# Mutational analysis of a minibinder against UDP-3-O-(3-hydroxymyristoyl)glucosamine N-acyltransferase

The surface covered by the binder had two parts: a helix bearing phenylalanines among lysines and arginines, and a neighbouring set of glycine-rich loops. It belonged to bacterial UDP-3-O-(3-hydroxymyristoyl)glucosamine N-acyltransferase, an enzyme of lipid A biosynthesis. The 87-residue minibinder lay across this surface with its first two helices.

Target sequence: MPQVGIAVLEDDVEIGSNSCVDRATTGRTVVGRGTKLDNMVQVGHNVRIGAHCVISGHTGIAGSCTIGNGVAIGGFVGIGDHLKVGDGARIGGKAGITRDVPAGATVFGTPAIDIKESFRLFAALRKLPELLRRVSLLEKKMGSGDNQE

Starting binder sequence: GKKEEEKKIEEKEEQVEELIESVNEQIFENVAEEVLKAKSEEEEEKIYDKGEKLMKKLMDVEFLKVYLSKSPAGVELLLKEAKKILQ

Modelled complex:
């Protein structure tokens, strides 16, 4: 089977040091107009990146993803294959993208979720050791009966 | 020389990256601490809204780094903006 795919870089694209844009197996890998890739970014085969995106360093985009226009992606992000990231989305650094990201959404974490939900989960985890200790004390009081002071 | 100037720029870029990480961690810690003290779900929601706004500002600094980190003036601006987020 002949390998006939290409990679297309549109006008005003910037690509940082050691970044890679894989040729498509068939069809095109596309980096859209005005998009800037920082250093050490990997763009997988058949990825389509829209216009005016910013992709920070050490980020990898697995194959066949579609990234919309005006998307901003932090550093050390991993985007799984065959995913869609909607226009204007913001992806926080070190996020792991395992599902499509809606247009305009701000996501964070691994797996990445809405940033306010990320805050809720972090706060809950911070409370968990103390909650477990309080539950243990309540269980002792209940098991000790009513003659406790 | 030119090599010395390039090394200074790299050191400042590392400072920007370290500051961004530090500010990120501090935003999460501050939100969690404030939520611990909150007396209602309404107060908690306001704290989460504030955290979201601060995180979006920090993300803007991180995204601007892609454009600005190649010059001493750009790196200095990034450091200044990141420091403002927690003030």
């Amino acid at each position: 089977m002949p390998q006939v795919g290409i990679a297309v870089l549109e006008d005003d694209v910037e690509i940082g040091s050691n970044s890679c844009v894989d040729r498509a197996t068939t069809g095109r890998t596309v980096v859209g107009r005005g998009t800037k890739l920082d250093n050490m970014v990997q763009v997988g085969h058949n990825v389509r990146i829209g216009a005016h995106c910013v992709i920070s360093g050490h980020t990898g985009i697995a194959g066949s993803c579609t990234i919309g226009n005006g998307v901003a992606i932090g550093g050390f992000v991993g985007i799984g294959d065959h995913l869609k990231v909607g226009d204007g989305a913001r992806i926080g650094g070190k996020a792991g993208i395992t599902r499509d990201v809606p247009a305009g959404a701000t996501v964070f974490g691994t797996p990445a979720i809405d940033i306010k939900e990320s805050f809720r989960l972090f706060a809950a985890l911070r409370k968990l050791p103390e909650l477990l200790r309080r539950v243990s004390l309540l269980e002792k009081k209940m098991g000790s009966g009513d003659n406790q002071e | 020389g030119k090599k010395e100037e390039e090394k200074k720029i790299e050191e400042k870029e590392e400072q920007v990256e370290e500051l961004i990480e530090s500010v990120n961690e501090q935003i999460f810690e501050n939100v969690a601490e404030e939520v611990l003290k909150a007396k209602s779900e309404e107060e908690e929601e306001k704290i989460y809204d504030k955290g979201e706004k601060l995180m979006k500002k920090l993300m803007d600094v991180e995204f601007l780094k892609v454009y600005l980190s190649k010059s001493p003036a750009g790196v200095e601006l990034l450091l200044k903006e990141a420091k403002k987020i927690l003030q």

Each candidate was made from the best design so far and compared with it. All structures and effects on binding were computed, not measured.

## 1. G51F and V66K

The first candidate combined G51F with V66K and was predicted to be strongly deleterious. In the starting binder, G51 had only grazed target F119, while V66 had nestled among target K36, D38, V54 and S56. The mutant could not be placed reliably. Either larger side chain may have crowded the interface, but their effects were not separated, and the starting design was retained.

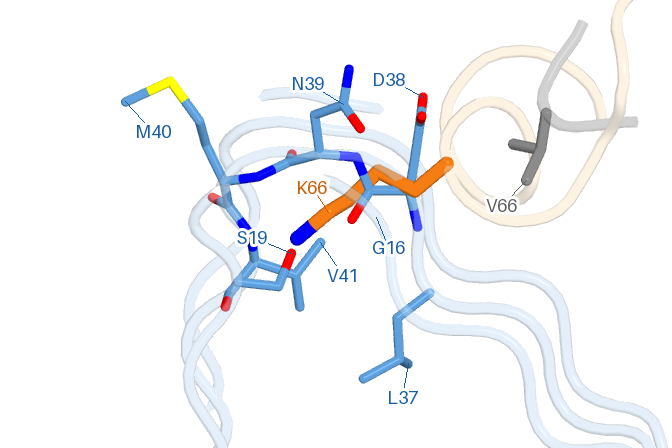
V66K overlaid on the earlier design's pose near target D38, N39 and M40, with the old side chain gray, the new one orange and target residues blue. In every panel, a dashed line is a polar contact in that particular model; only those that persist from model to model count as bonds in the text.

## 2. E44Y

E44Y, in the binder's second helix, was also predicted to be strongly deleterious. The glutamate had made only marginal contact with target K127, yet with tyrosine no dependable binding mode emerged. Negative charge may have been useful near the basic target helix, but the contacts did not explain so large an effect.

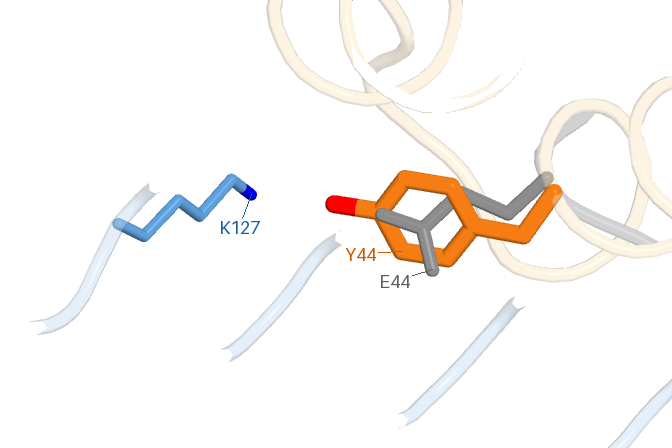
Binder mutation E44Y beside target K127.

## 3. E52D and F63V

For E52D with F63V, the prediction was strongly deleterious. Binder E52 had rested against target I115 and K116, and F63 against target A72 and I73. Both replacements were shorter and might have failed to reach these partners, although the modelled complex was too uncertain to show this.

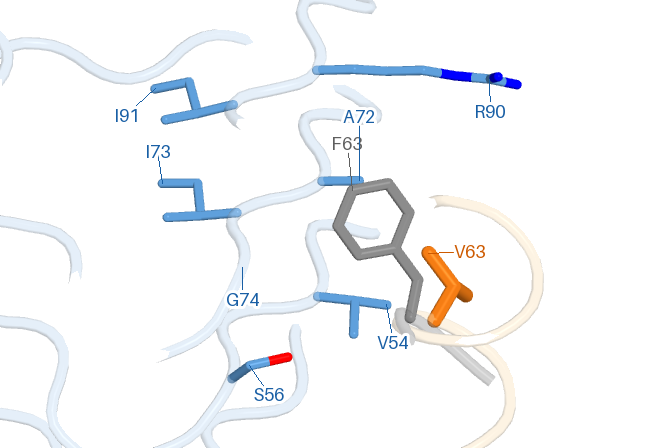
Binder mutation F63V among target V54, A72, I73 and G74.

## 4. E62T and V66Y

Together, E62T and V66Y were predicted to be highly deleterious. Binder E62 had hydrogen-bonded to the backbone of target G75, and V66 had occupied the site around target D38 and V54. Threonine may have been unable to keep that bond, or tyrosine may have been too bulky for the valine site. Without a trustworthy structure, the question remained open.

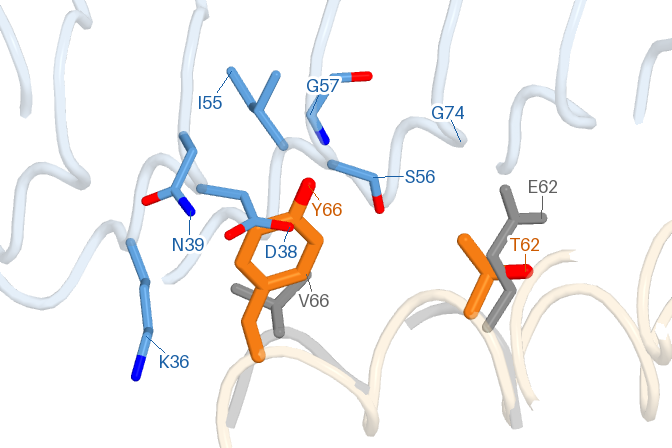
V66Y and E62T overlaid on the earlier design's pose, near target K36, D38, S56 and G74.

## 5. V35G and E45Y

Pairing V35G with E45Y had a strongly deleterious predicted effect and left the binder's placement unresolved. Binder V35 had touched target A123, and E45 had formed salt bridges with target K116 and R120. Tyrosine removed that charge, while glycine removed a side chain and tends to destabilize helices, so either could have been responsible.

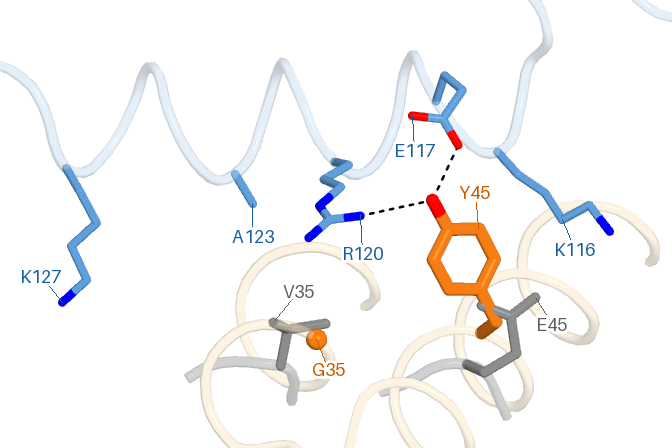
Binder mutations E45Y and V35G with target K116, R120 and A123.

## 6. F28M

On its own, F28M in the first helix was predicted to be severely deleterious. The binder's ring had sat among target F108, S118, F119 and F122, completing an aromatic cluster. No convincing complex was obtained with methionine, suggesting that a flexible hydrophobic chain could not replace a flat ring here.

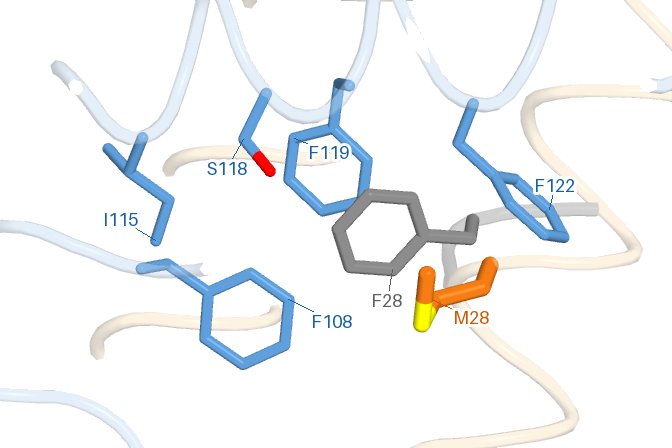
Binder mutation F28M amid target F108, S118, F119 and F122.

## 7. E21S and D60N

The candidate carrying E21S and D60N was predicted to be strongly deleterious, so the starting design still stood. Binder E21 had formed a salt bridge with target K94, and D60 with target R90. Neutral side chains could not preserve these charge pairs, which plausibly explained the lack of a well-defined complex, though neither mutation was tested alone.

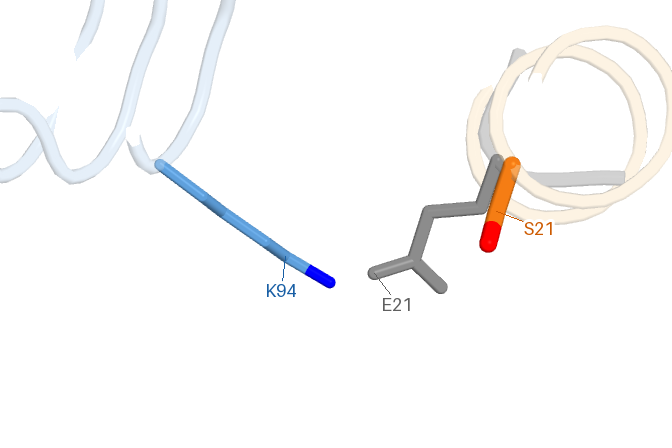
Binder mutation E21S beside target K94.

## 8. L36E

L36E, in the first helix, was predicted to be beneficial, and this candidate became the best design so far. The leucine had lain against target K127, whereas the glutamate hardly reached it. Elsewhere, the backbone of binder E29 gained a hydrogen bond to target R126, binder Y48 met target K116, and binder K56 lost contact with target T106. An acid may have suited the basic surroundings better than leucine, although no salt bridge to K127 appeared.

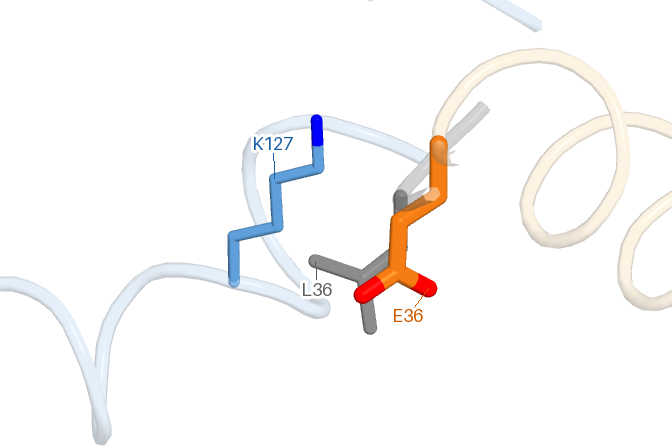
Binder mutation L36E beside target K127.

## 9. Y48W

Introduced into the L36E design, Y48W was predicted to be deleterious. The tyrosine had contacted target K116, F119 and R120. Tryptophan kept F119 and R120 but exchanged K116 for A123, so the larger ring appeared to sit less favourably along the target helix.

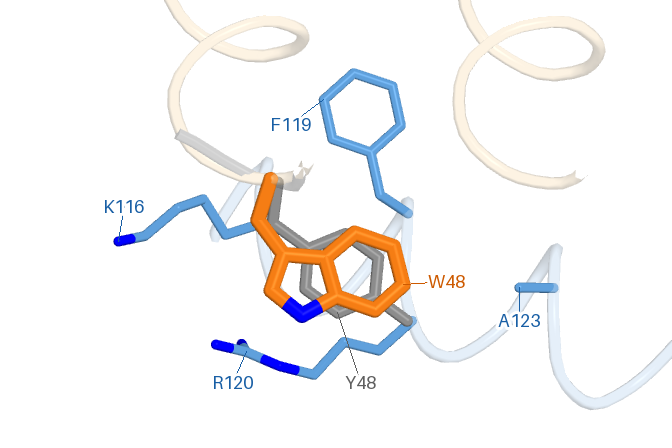
Binder mutation Y48W with target K116, F119, R120 and A123.

## 10. D49L

A strongly deleterious effect was predicted for D49L. Binder D49 had joined E45 in pairing with target K116, and the leucine variant had no reliable docked arrangement. Leucine offered the lysine no countercharge, so the lost salt bridge was a likely cause.

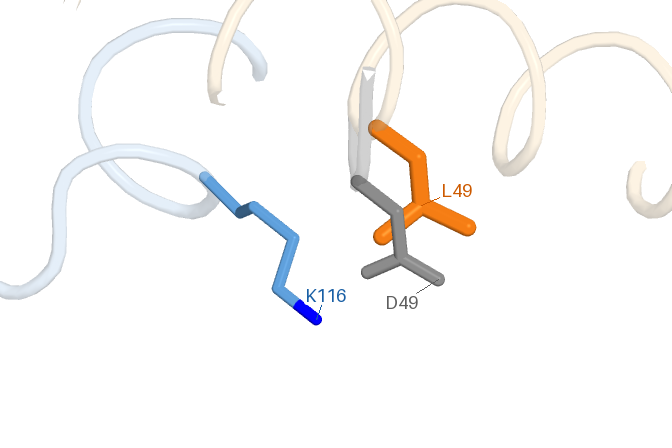
Binder mutation D49L beside target K116.

## 11. V31W and Y48I

V31W and Y48I were jointly predicted to be highly deleterious. Both binder positions had touched target F119, one from each helix, and Y48 had also reached target K116 and R120. Enlarging one side chain while shrinking the other may have distorted the cradle around F119, but the new contacts could not be established.

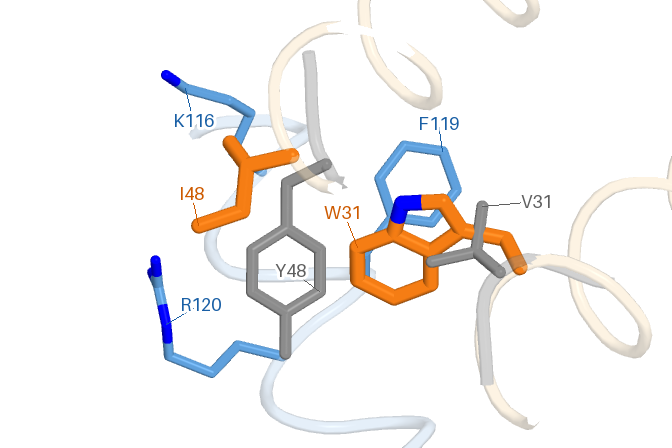
Y48I and V31W overlaid on the earlier design's pose, with target K116, F119 and R120.

## 12. F63Y

The prediction for F63Y was beneficial, and it was carried forward with L36E. The ring kept its contacts with target A72 and I73 and added V54, G74 and R90. The tyrosine also hydrogen-bonded to the backbone of target A72 and I91, suggesting that its hydroxyl satisfied polar groups that phenylalanine could not. Meanwhile, binder K56 regained contact with target T106, and binder K65 lost a salt bridge to target D38.

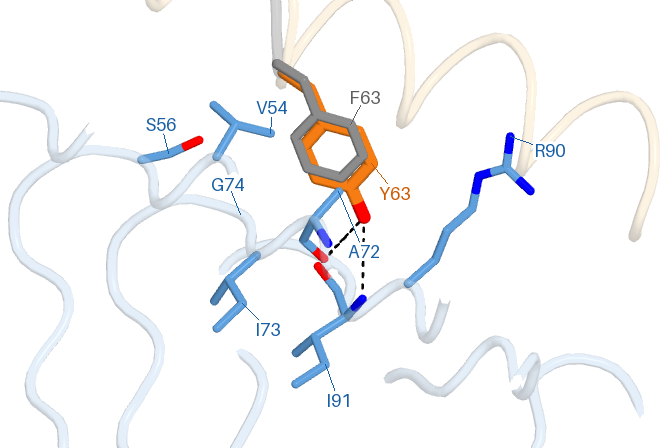
Binder mutation F63Y among target A72, I73, G74, R90 and I91.

## 13. E62M

E62M was predicted to be strongly deleterious. The glutamate had touched target G74 and hydrogen-bonded to the backbone of G75. Methionine lay along target G74, G92 and G93 without that bond, and binder K56 lost contact with target R90. Broader nonpolar contact apparently could not compensate for the missing polar anchor.

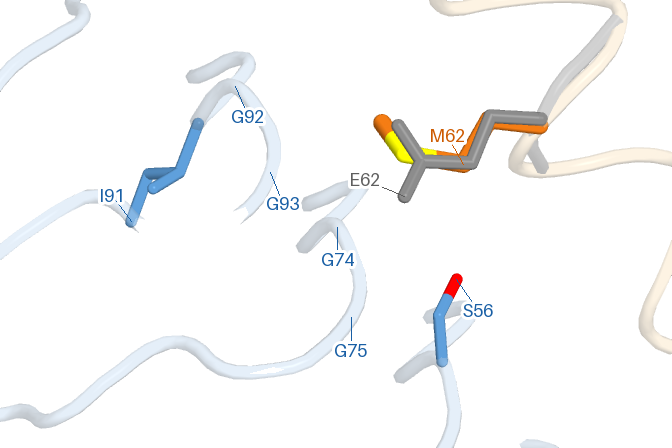
Binder mutation E62M near target G74, G75, G92 and G93.

## 14. E52V and E62D

Combining E52V with E62D was predicted to be beneficial, and both joined the best design so far. Binder V52 kept contact with target I115 and K116 and also reached F119. Binder D62 preserved the bond to the target G75 backbone, while its own backbone bonded to target S56. The backbone of binder K56 gained a hydrogen bond to target R90, although Y63 lost its contact with that arginine and its bond to target A72. The gain could have come from better hydrophobic fit at position 52, a shorter acid at 62, or both.

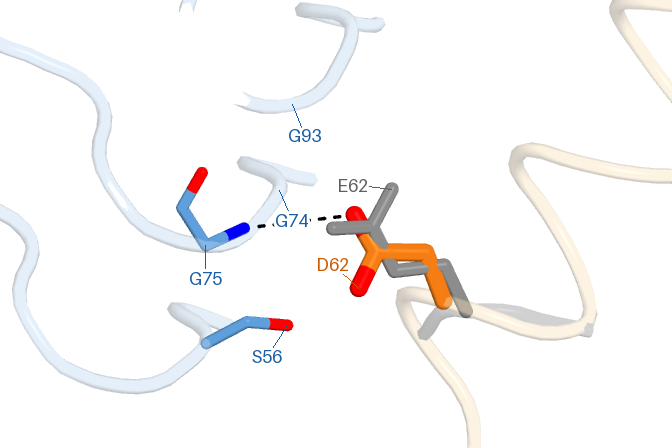
Binder mutation E62D near target S56, G74, G75 and G93.

## 15. N24Q and I27L

N24Q with I27L was predicted to be neutral, and the pair was not adopted. Like their predecessors, binder Q24 touched target F108 and L27 touched target F119, consistent with conservative substitutions. Binder M55 gained contact with target F108, while D62 lost its bond to target S56 and V66 parted from target K36.

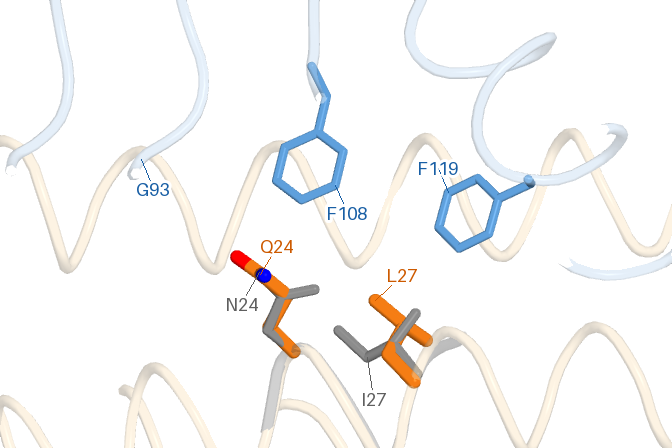
Binder mutations N24Q and I27L with target G93, F108 and F119.

## 16. Y67Q

Y67Q, late in the second helix, was predicted to be deleterious and was discarded. Tyrosine had leaned on target K36 and V54, whereas glutamine reached only K36. The aromatic ring probably provided hydrophobic cover for V54 that the amide could not.

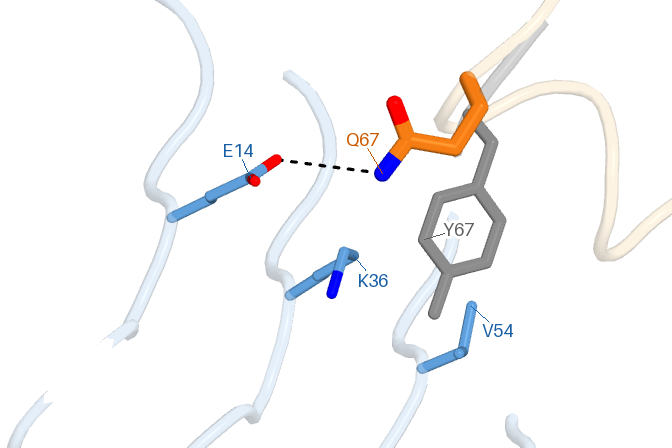
Binder mutation Y67Q with target E14, K36 and V54.

## The final design and the target's preferences

The best design overall carried L36E, E52V, E62D and F63Y. It was predicted to be far better than the starting binder, and its interface was modelled with confidence.

Final binder sequence: GKKEEEKKIEEKEEQVEELIESVNEQIFENVAEEVEKAKSEEEEEKIYDKGVKLMKKLMDVDYLKVYLSKSPAGVELLLKEAKKILQ

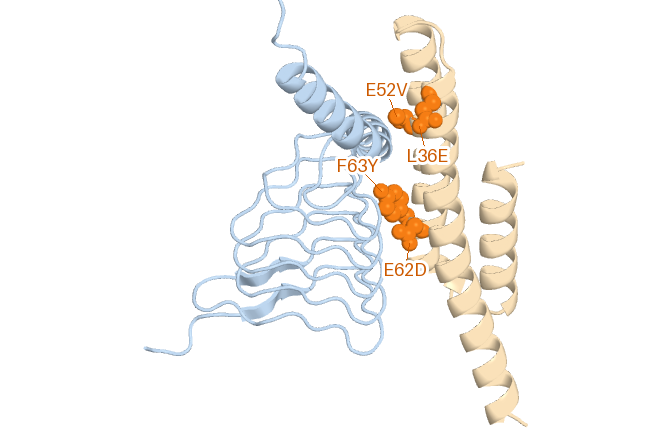
The final complex, with the target pale blue, the binder pale orange and side chains that differ from the start shown as orange spheres.

Against the target helix, the predictions favoured a hydrophobic centre with an acidic rim. The centre comprised phenylalanine at binder position 28 and tyrosine at 48, with aliphatic side chains at 27, 31, 52 and 55 around target F119. On the rim, binder D49 paired with target K116, and glutamate was preferred to leucine at 36 and to tyrosine at 44. Keeping the salt bridges of binder E21, E45 and D60 was also favoured, though only on evidence from paired mutations.

Against the target loops, the predictions favoured side chains able to hydrogen-bond to exposed backbone: an acid at binder position 62 and tyrosine at 63. Beside them, tyrosine at 67 and, less certainly, a compact valine at 66 suited the patch around target V54. The changes to avoid were replacing the acids at 49 or 62 with hydrophobic residues, removing the rings at 28 or 67, and enlarging the ring at 48.